An antibody Fv against an acidic face of an Acinetobacter DUF6036 protein

A glutamate on one strand of the target stood out in this site, because lysine and arginine side chains from the antibody converged on it. The target was a DUF6036 domain-containing protein from Acinetobacter, possibly a single domain of it. Every structure and binding outcome described here was computed, not measured.

Target sequence: MTIYSNSPITIAILKLFQELENYILKNHKNLPHGAVKAFIFGGCAFHIHTNARGSNDIDAEIQAIQQLKKHDIVLFLENNDVEYLDDNNLETNLEFDRSFNTSLASVDPDYPERAIPLVANSIVEVYLVSGLDLAISKLARLSDRDIEDIKELYLNGKFSLEAFKKSANNAEMYYATPEQLHSNIQYIVSILSELRG

Starting Fv: VH: EVQLVESGGGLVQPGGSLRLSCEASEIILSEGYSNWVRQAPGKGLEWVSIISPVGFTYYADSVKGRFTISRDNSKNTMYLQMNSLRAEDTAVYYCARGDQKGFLEFWGQGTLVTVSS VL: QSVLTQPPSVSAAPGQKVTISCSGSSSNIGRKLVSWYQQLPGTAPKLLIYDNDKRASGIPDRFSGSKSGTSATLGITGLQTGDEADYYCGTRERGSRGTVFGGGTKLTVL

Backbone model:
Amino acid sequence: MTIYSNSPITIAILKLFQELENYILKNHKNLPHGAVKAFIFGGCAFHIHTNARGSNDIDAEIQAIQQLKKHDIVLFLENNDVEYLDDNNLETNLEFDRSFNTSLASVDPDYPERAIPLVANSIVEVYLVSGLDLAISKLARLSDRDIEDIKELYLNGKFSLEAFKKSANNAEMYYATPEQLHSNIQYIVSILSELRG
Amino acid sequence: EVQLVESGGGLVQPGGSLRLSCEASEIILSEGYSNWVRQAPGKGLEWVSIISPVGFTYYADSVKGRFTISRDNSKNTMYLQMNSLRAEDTAVYYCARGDQKGFLEFWGQGTLVTVSS
Amino acid sequence: QSVLTQPPSVSAAPGQKVTISCSGSSSNIGRKLVSWYQQLPGTAPKLLIYDNDKRASGIPDRFSGSKSGTSATLGITGLQTGDEADYYCGTRERGSRGTVFGGGTKLTVL
């Protein structure tokens, strides 16, 4: 399993969450490890898995213990964006996007079990969702770019078709409009079945 | 006390150029976000340009391609090179320093740029 | 026109209170922190409020800020003739580094 954890965009993401940890520690004491967990999805996750393109958005699911107010964490993240040089040496910034929410996305609820730790054993832990769970997360919208991303993840060996079918079925069971998701799943399965490594 | 002092304003013909300077004291410009903000006579505030701590530059659409912001850390001074000036660039130009959240904590007193034939 | 909408003017008597509104959108005030600036006649702007509701150093507590949804409000109590000025709200736009300002509100103290 190859990930690009030393890229400029990955370093920028980890810097943001380190700044969040520093902010939390100024205002709270005696917090356990994993008091905040961030699960990276979207274009950033795609970049870390494939090195294929940059992103301007951090799409992440944020989980926090009751002692912490999630809305304060989100406010901090949205207002403390980070800068990096993209793959073309162009100056750009990376912003947290609070509109991403796993309650509104197509996800297999077991996605945390497959997540890859980028920062562990700290107050703020950061995880990369698996290539499988990233692919599943694109099923609800399924834009032309989403379709190409799912194909690239599959061709890069990030998931098997069997694992995809299983996790897609789990995501369908928990999705608000399962019939729409079912149609998208069948379409993607037909596409991936025609791709032969 | 923190001071930001602008200089380099004046009268210039359309199509001409000016270079504005902003010298800071009691604050290090490279540790924050340095801005140019302008105010045309009788009008409101308009953000013009910003330079980040690491030196990344950003511009309002109205000046992109004509204006260049820069910083000389050894002199604790930032600059605005203004080329291809137009009548609508006539304004008081303020130097302002803030952070990544976009509020501007420190302001200079401004320097007047008049673009007139 | 200005992305952030402020009333062009407000007025009140000394000792009274006023509020100045700033209306934006989900891509600016709805997501980003709001600041307020005072510009006395013939002077540079001065920061009054940052982070929606925090007073800048040296600003008396009769100045206050608040935010709800996509709107922000500057409150001034105990008005003094020295408060007669132009007031601007400012924030960031999502995807942009610069400050977006409101059109300004002229406060007259009668």

Residues were numbered sequentially along each chain; antibody residues carry VH or VL, and all others belong to the target. The glutamate, Glu95, lay among other acidic residues, including Asp57, Glu78, Asp81 and Asp97, which faced basic VL loops. VH CDR-H2 met the strand residues Glu83, Tyr84, Leu85 and Glu91. Each mutant was made from the running best, initially the starting Fv, and compared with it.

The first mutant changed VL glycine 30 to isoleucine and VL leucine 33 to alanine, both in CDR-L1. The glycine had grazed Arg98, while the leucine lay against helical Leu75 and Asn79 and made a backbone hydrogen bond to Asn79. Binding was predicted to be much weaker, and no reliable pose emerged. Alanine may have surrendered helix packing, or isoleucine may have strained the loop.

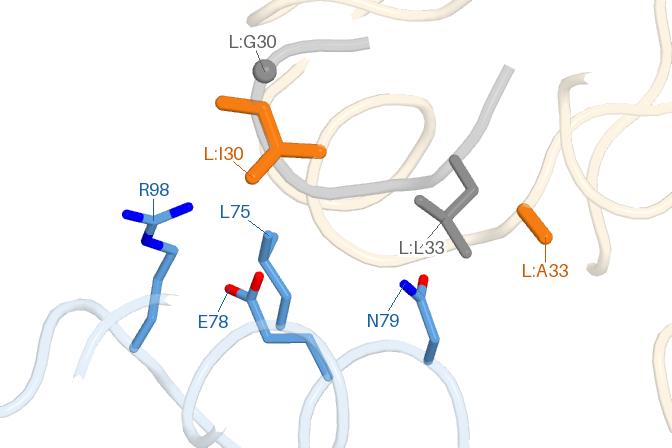
VL leucine 33 to alanine and glycine 30 to isoleucine near Leu75, Asn79 and Arg98, with old side chains gray, new ones orange and target residues blue. The close-ups each come from a single predicted structure, whose polar contacts are dashed; the discussion ignores those that don't recur across predictions.

The second combined VH glycine 55 to phenylalanine with VL arginine 94 to phenylalanine. The glycine had only brushed Glu91, whereas the CDR-L3 arginine formed salt bridges with Asp57, Glu95 and Asp97. This mutant was predicted to bind far more weakly, with its placement uncertain. An uncharged ring probably suited those carboxylates poorly, although the VH mutation could have contributed.

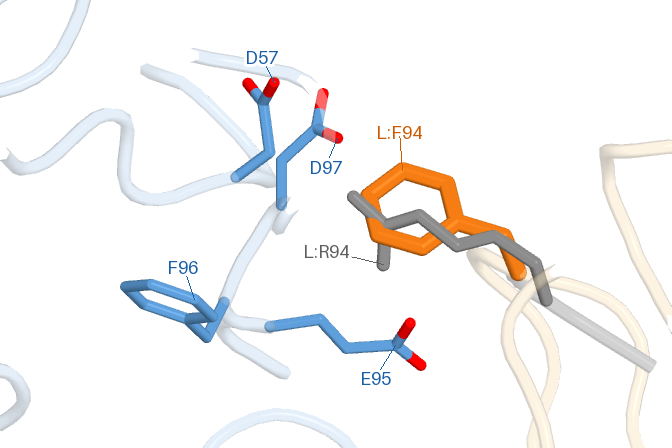
VL arginine 94 to phenylalanine beside Asp57, Glu95 and Asp97.

Next came VL leucine 33 to histidine, at the helix contact, and VL arginine 92 to aspartate, where the arginine had bridged Asp81 and Glu95. Predicted binding weakened greatly, leaving no dependable geometry. Charge reversal beside acidic residues was a plausible cause, but the effect of histidine could not be separated.

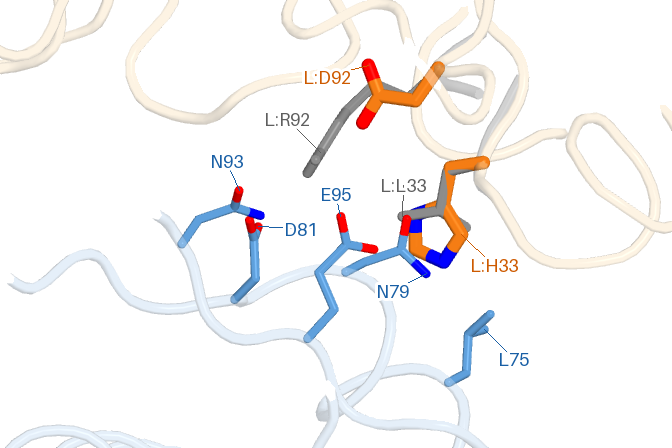
VL leucine 33 to histidine and arginine 92 to aspartate, overlaid on the earlier pose near Leu75, Asn79, Asp81 and Glu95.

The fourth mutant altered both arginines that paired with Glu95, taking VL arginine 92 to lysine and VL arginine 94 to asparagine. It was predicted to bind much more weakly and could not be placed reliably. Lysine retains the charge without the broad guanidinium group, and asparagine is short and neutral, so either might have disrupted the salt bridges.

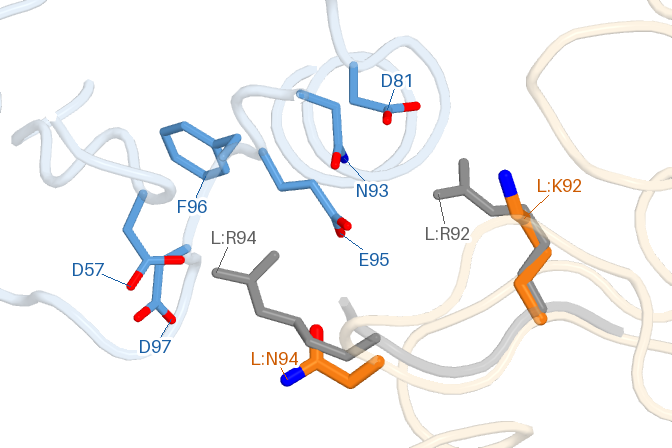
VL arginine 92 to lysine and arginine 94 to asparagine, overlaid on the earlier pose near Asp57, Asp81, Glu95 and Asp97.

VH tyrosine 33 to isoleucine, in CDR-H1 at the fringe of Glu83, was then paired with VL leucine 33 to asparagine, against Leu75 and Asn79. Far weaker binding was predicted, without a trustworthy pose. Small, polar asparagine may have covered Leu75 poorly, or losing the VH ring may have unsettled neighbouring loops.

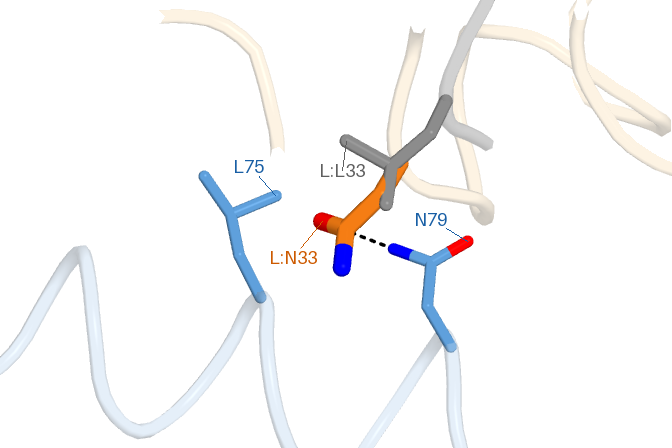
VL leucine 33 to asparagine beside Leu75 and Asn79.

The sixth mutant probed the same helix contact with VL leucine 33 to methionine alone. The Fv was predicted to bind much more weakly, and its orientation was unresolved. Hydrophobicity alone thus seemed insufficient here; flexible methionine perhaps offered too poorly defined a surface.

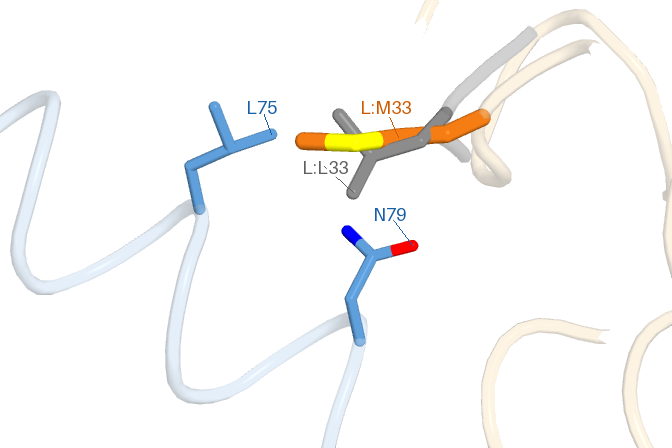
VL leucine 33 to methionine beside Leu75 and Asn79.

VL serine 96 to aspartate changed a CDR-L3 residue that had scarcely reached Glu95. The prediction was for much weaker binding, with no settled pose. Even from this marginal position, a carboxylate might have repelled the acidic surface or diverted the neighbouring VL arginines.

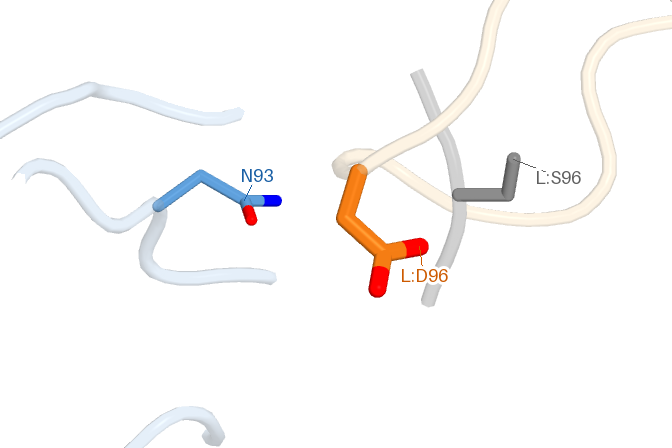
VL serine 96 to aspartate, overlaid on the earlier pose near Asn93.

VH phenylalanine 56 to tyrosine added a hydroxyl to the ring that rested on Glu83, Tyr84, Leu85 and Glu91. This mutant was predicted to bind far more weakly. No reliable contacts were available to explain why, but a snug site may have lacked room or a partner for the hydroxyl.

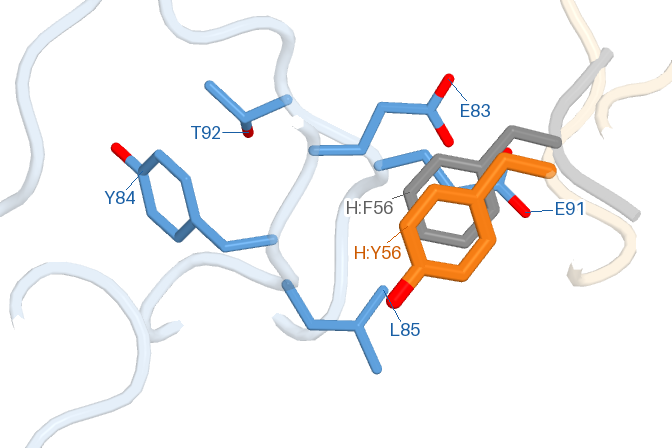
VH phenylalanine 56 to tyrosine among Glu83, Tyr84, Leu85 and Glu91.

The ninth mutant joined VH serine 52 to arginine with VL arginine 94 to isoleucine. The serine had hydrogen-bonded to Glu83, and the arginine had engaged Asp57, Glu95 and Asp97. Modelled binding became much weaker, and the complex was poorly defined. Isoleucine could not replace the ionic contacts, and arginine may have been too large for the serine's place.

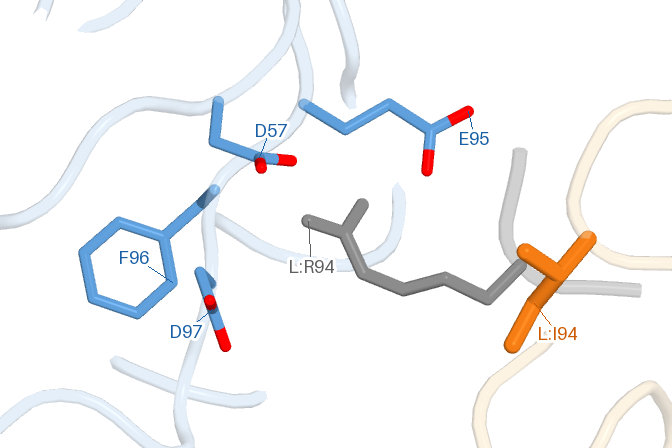
VL arginine 94 to isoleucine beside Asp57, Glu95 and Asp97.

VH tyrosine 33 to phenylalanine, at the edge of Glu83, was then combined with VL leucine 33 to tyrosine, facing Leu75 and Asn79. The mutant was predicted to bind more tightly and became the running best. VH Phe33 remained peripheral, while VL Tyr33 preserved the helix packing and the backbone bond to Asn79. Its broad, rigid ring may have covered the helix better, but the contacts were unchanged and neither mutation was tested alone.

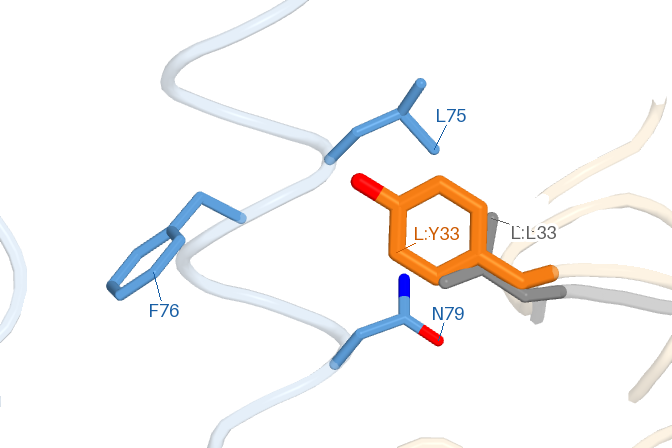
VL leucine 33 to tyrosine beside Leu75, Phe76 and Asn79.

The eleventh mutant carried VH phenylalanine 33 to methionine and VL glycine 30 to isoleucine, at positions that skimmed Glu83 and Arg98, respectively. Binding was predicted to weaken greatly, and no convincing pose was found. Both mutations had parallels in earlier losses, suggesting that the VH ring, the VL glycine or both supported loop shape.

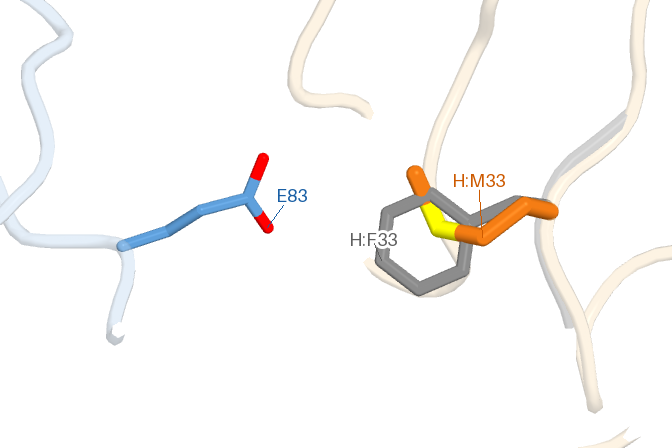
VH phenylalanine 33 to methionine, overlaid on the earlier pose near Glu83.

VH threonine 57 to histidine altered a CDR-H2 residue that had bonded to Glu91 through its backbone. Tighter binding was predicted, and this mutant took over as the running best. Histidine kept the backbone bond and added a side-chain hydrogen bond to Glu91, probably because its imidazole reached farther than the threonine hydroxyl.

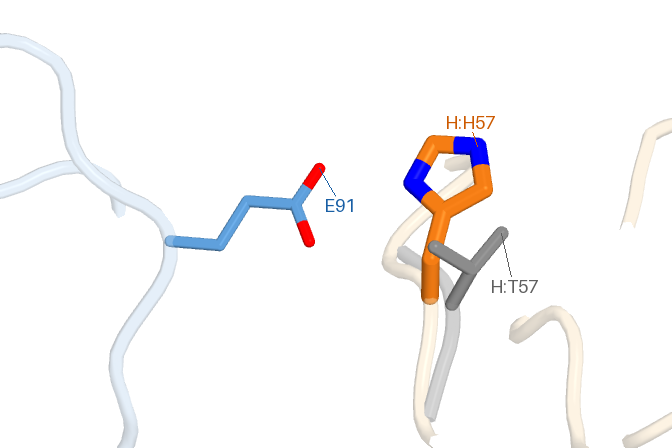
VH threonine 57 to histidine beside Glu91.

VL glycine 95 to threonine and VL arginine 97 to glutamine followed. The glycine's backbone had hydrogen-bonded to Glu95, and the arginine formed a salt bridge with Asp81. The pair was predicted to bind much more weakly, with no secure placement. Branched threonine may have distorted CDR-L3, while glutamine removed a complementary charge.

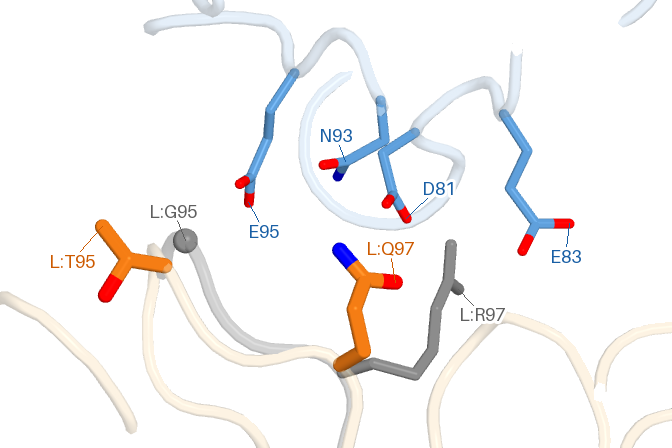
VL glycine 95 to threonine and arginine 97 to glutamine, overlaid on the earlier pose near Asp81, Glu83 and Glu95.

The fourteenth mutant combined VH glycine 55 to proline, on the margin of Glu91, with VL asparagine 52 to aspartate, at a CDR-L2 position without steady target contact. It was predicted to bind more tightly and became the running best. The proline stayed marginal, and the aspartate just reached Leu75. Elsewhere, VH Phe56 gained packing with Thr92, VH Lys101 with Asn79, and VH Tyr58 a hydrogen bond to Asn93, while VH Val54 and VH Tyr58 lost packing against Glu83. Proline may have stiffened CDR-H2 in a useful shape, though its contribution was not isolated.

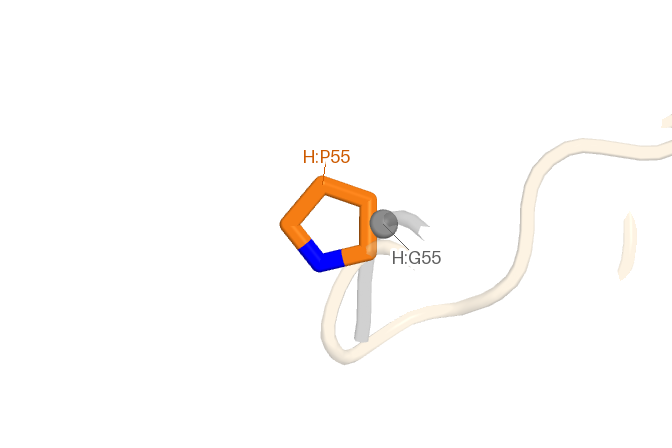
VH glycine 55 to proline, with no target residue close enough to be drawn.

VH lysine 101 to alanine was then paired with VL arginine 31 to lysine. The CDR-H3 lysine had lain against Asn79; the arginine packed against Glu78 and Arg98, bridged Glu78 and Asp97, and made a backbone bond to Asn79. Much weaker binding was predicted. Alanine lost steady contact, and VL Lys31 kept only the Glu78 packing and Asp97 salt bridge. VL Arg97 gained bonds to Glu83 and Asn93, but VH Tyr58 lost its Asn93 bond and VH Gln100 its Asn80 packing. Together, the mutations probably loosened the hold on the helix.

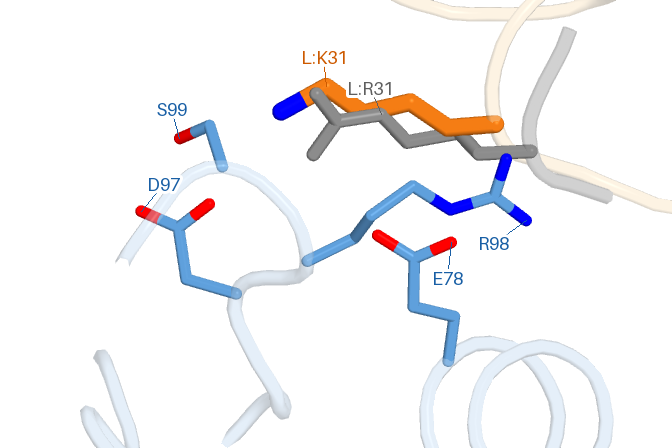
VL arginine 31 to lysine near Glu78, Asp97 and Arg98.

The best design overall was the fourteenth mutant, carrying VH Phe33, Pro55 and His57 with VL Tyr33 and Asp52. It was predicted to bind far more tightly than the starting Fv, through a confidently modelled interface.

Final Fv: VH: EVQLVESGGGLVQPGGSLRLSCEASEIILSEGFSNWVRQAPGKGLEWVSIISPVPFHYYADSVKGRFTISRDNSKNTMYLQMNSLRAEDTAVYYCARGDQKGFLEFWGQGTLVTVSS VL: QSVLTQPPSVSAAPGQKVTISCSGSSSNIGRKYVSWYQQLPGTAPKLLIYDDDKRASGIPDRFSGSKSGTSATLGITGLQTGDEADYYCGTRERGSRGTVFGGGTKLTVL

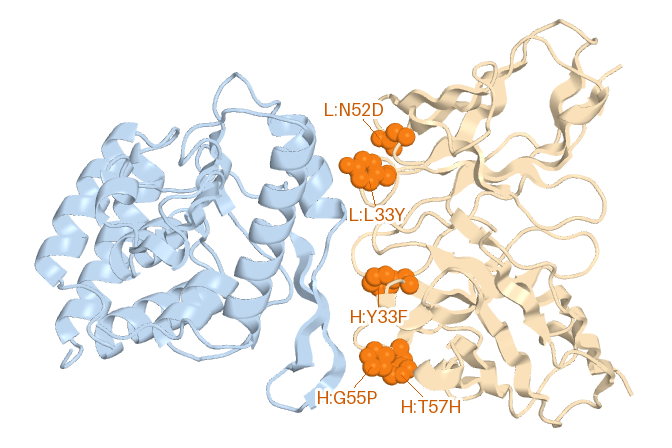
The whole final complex, with the target pale blue, the Fv pale orange and side chains differing from the start as orange spheres.

The predictions favored a basic VL surface against the target's acidic residues: VL Arg31 at Glu78 and Asp97, VL Lys32 and Arg94 at Glu95, and VL Arg92 and Arg97 at Asp81, although no arginine was replaced in isolation. At the helix, they favored VL Tyr33 over Leu75 and Asn79, with VH Lys101 alongside. At the strands, they favored the plain ring of VH Phe56 and the hydrogen-bonding side chains of VH Ser52, His57 and Tyr58, with VH Pro55 beside them. The clearest things to avoid were aspartate at VL 96, methionine at VL 33 and tyrosine at VH 56. With less certainty, the predictions also argued for keeping the glycines at VL 30 and 95 and an aromatic ring at VH 33.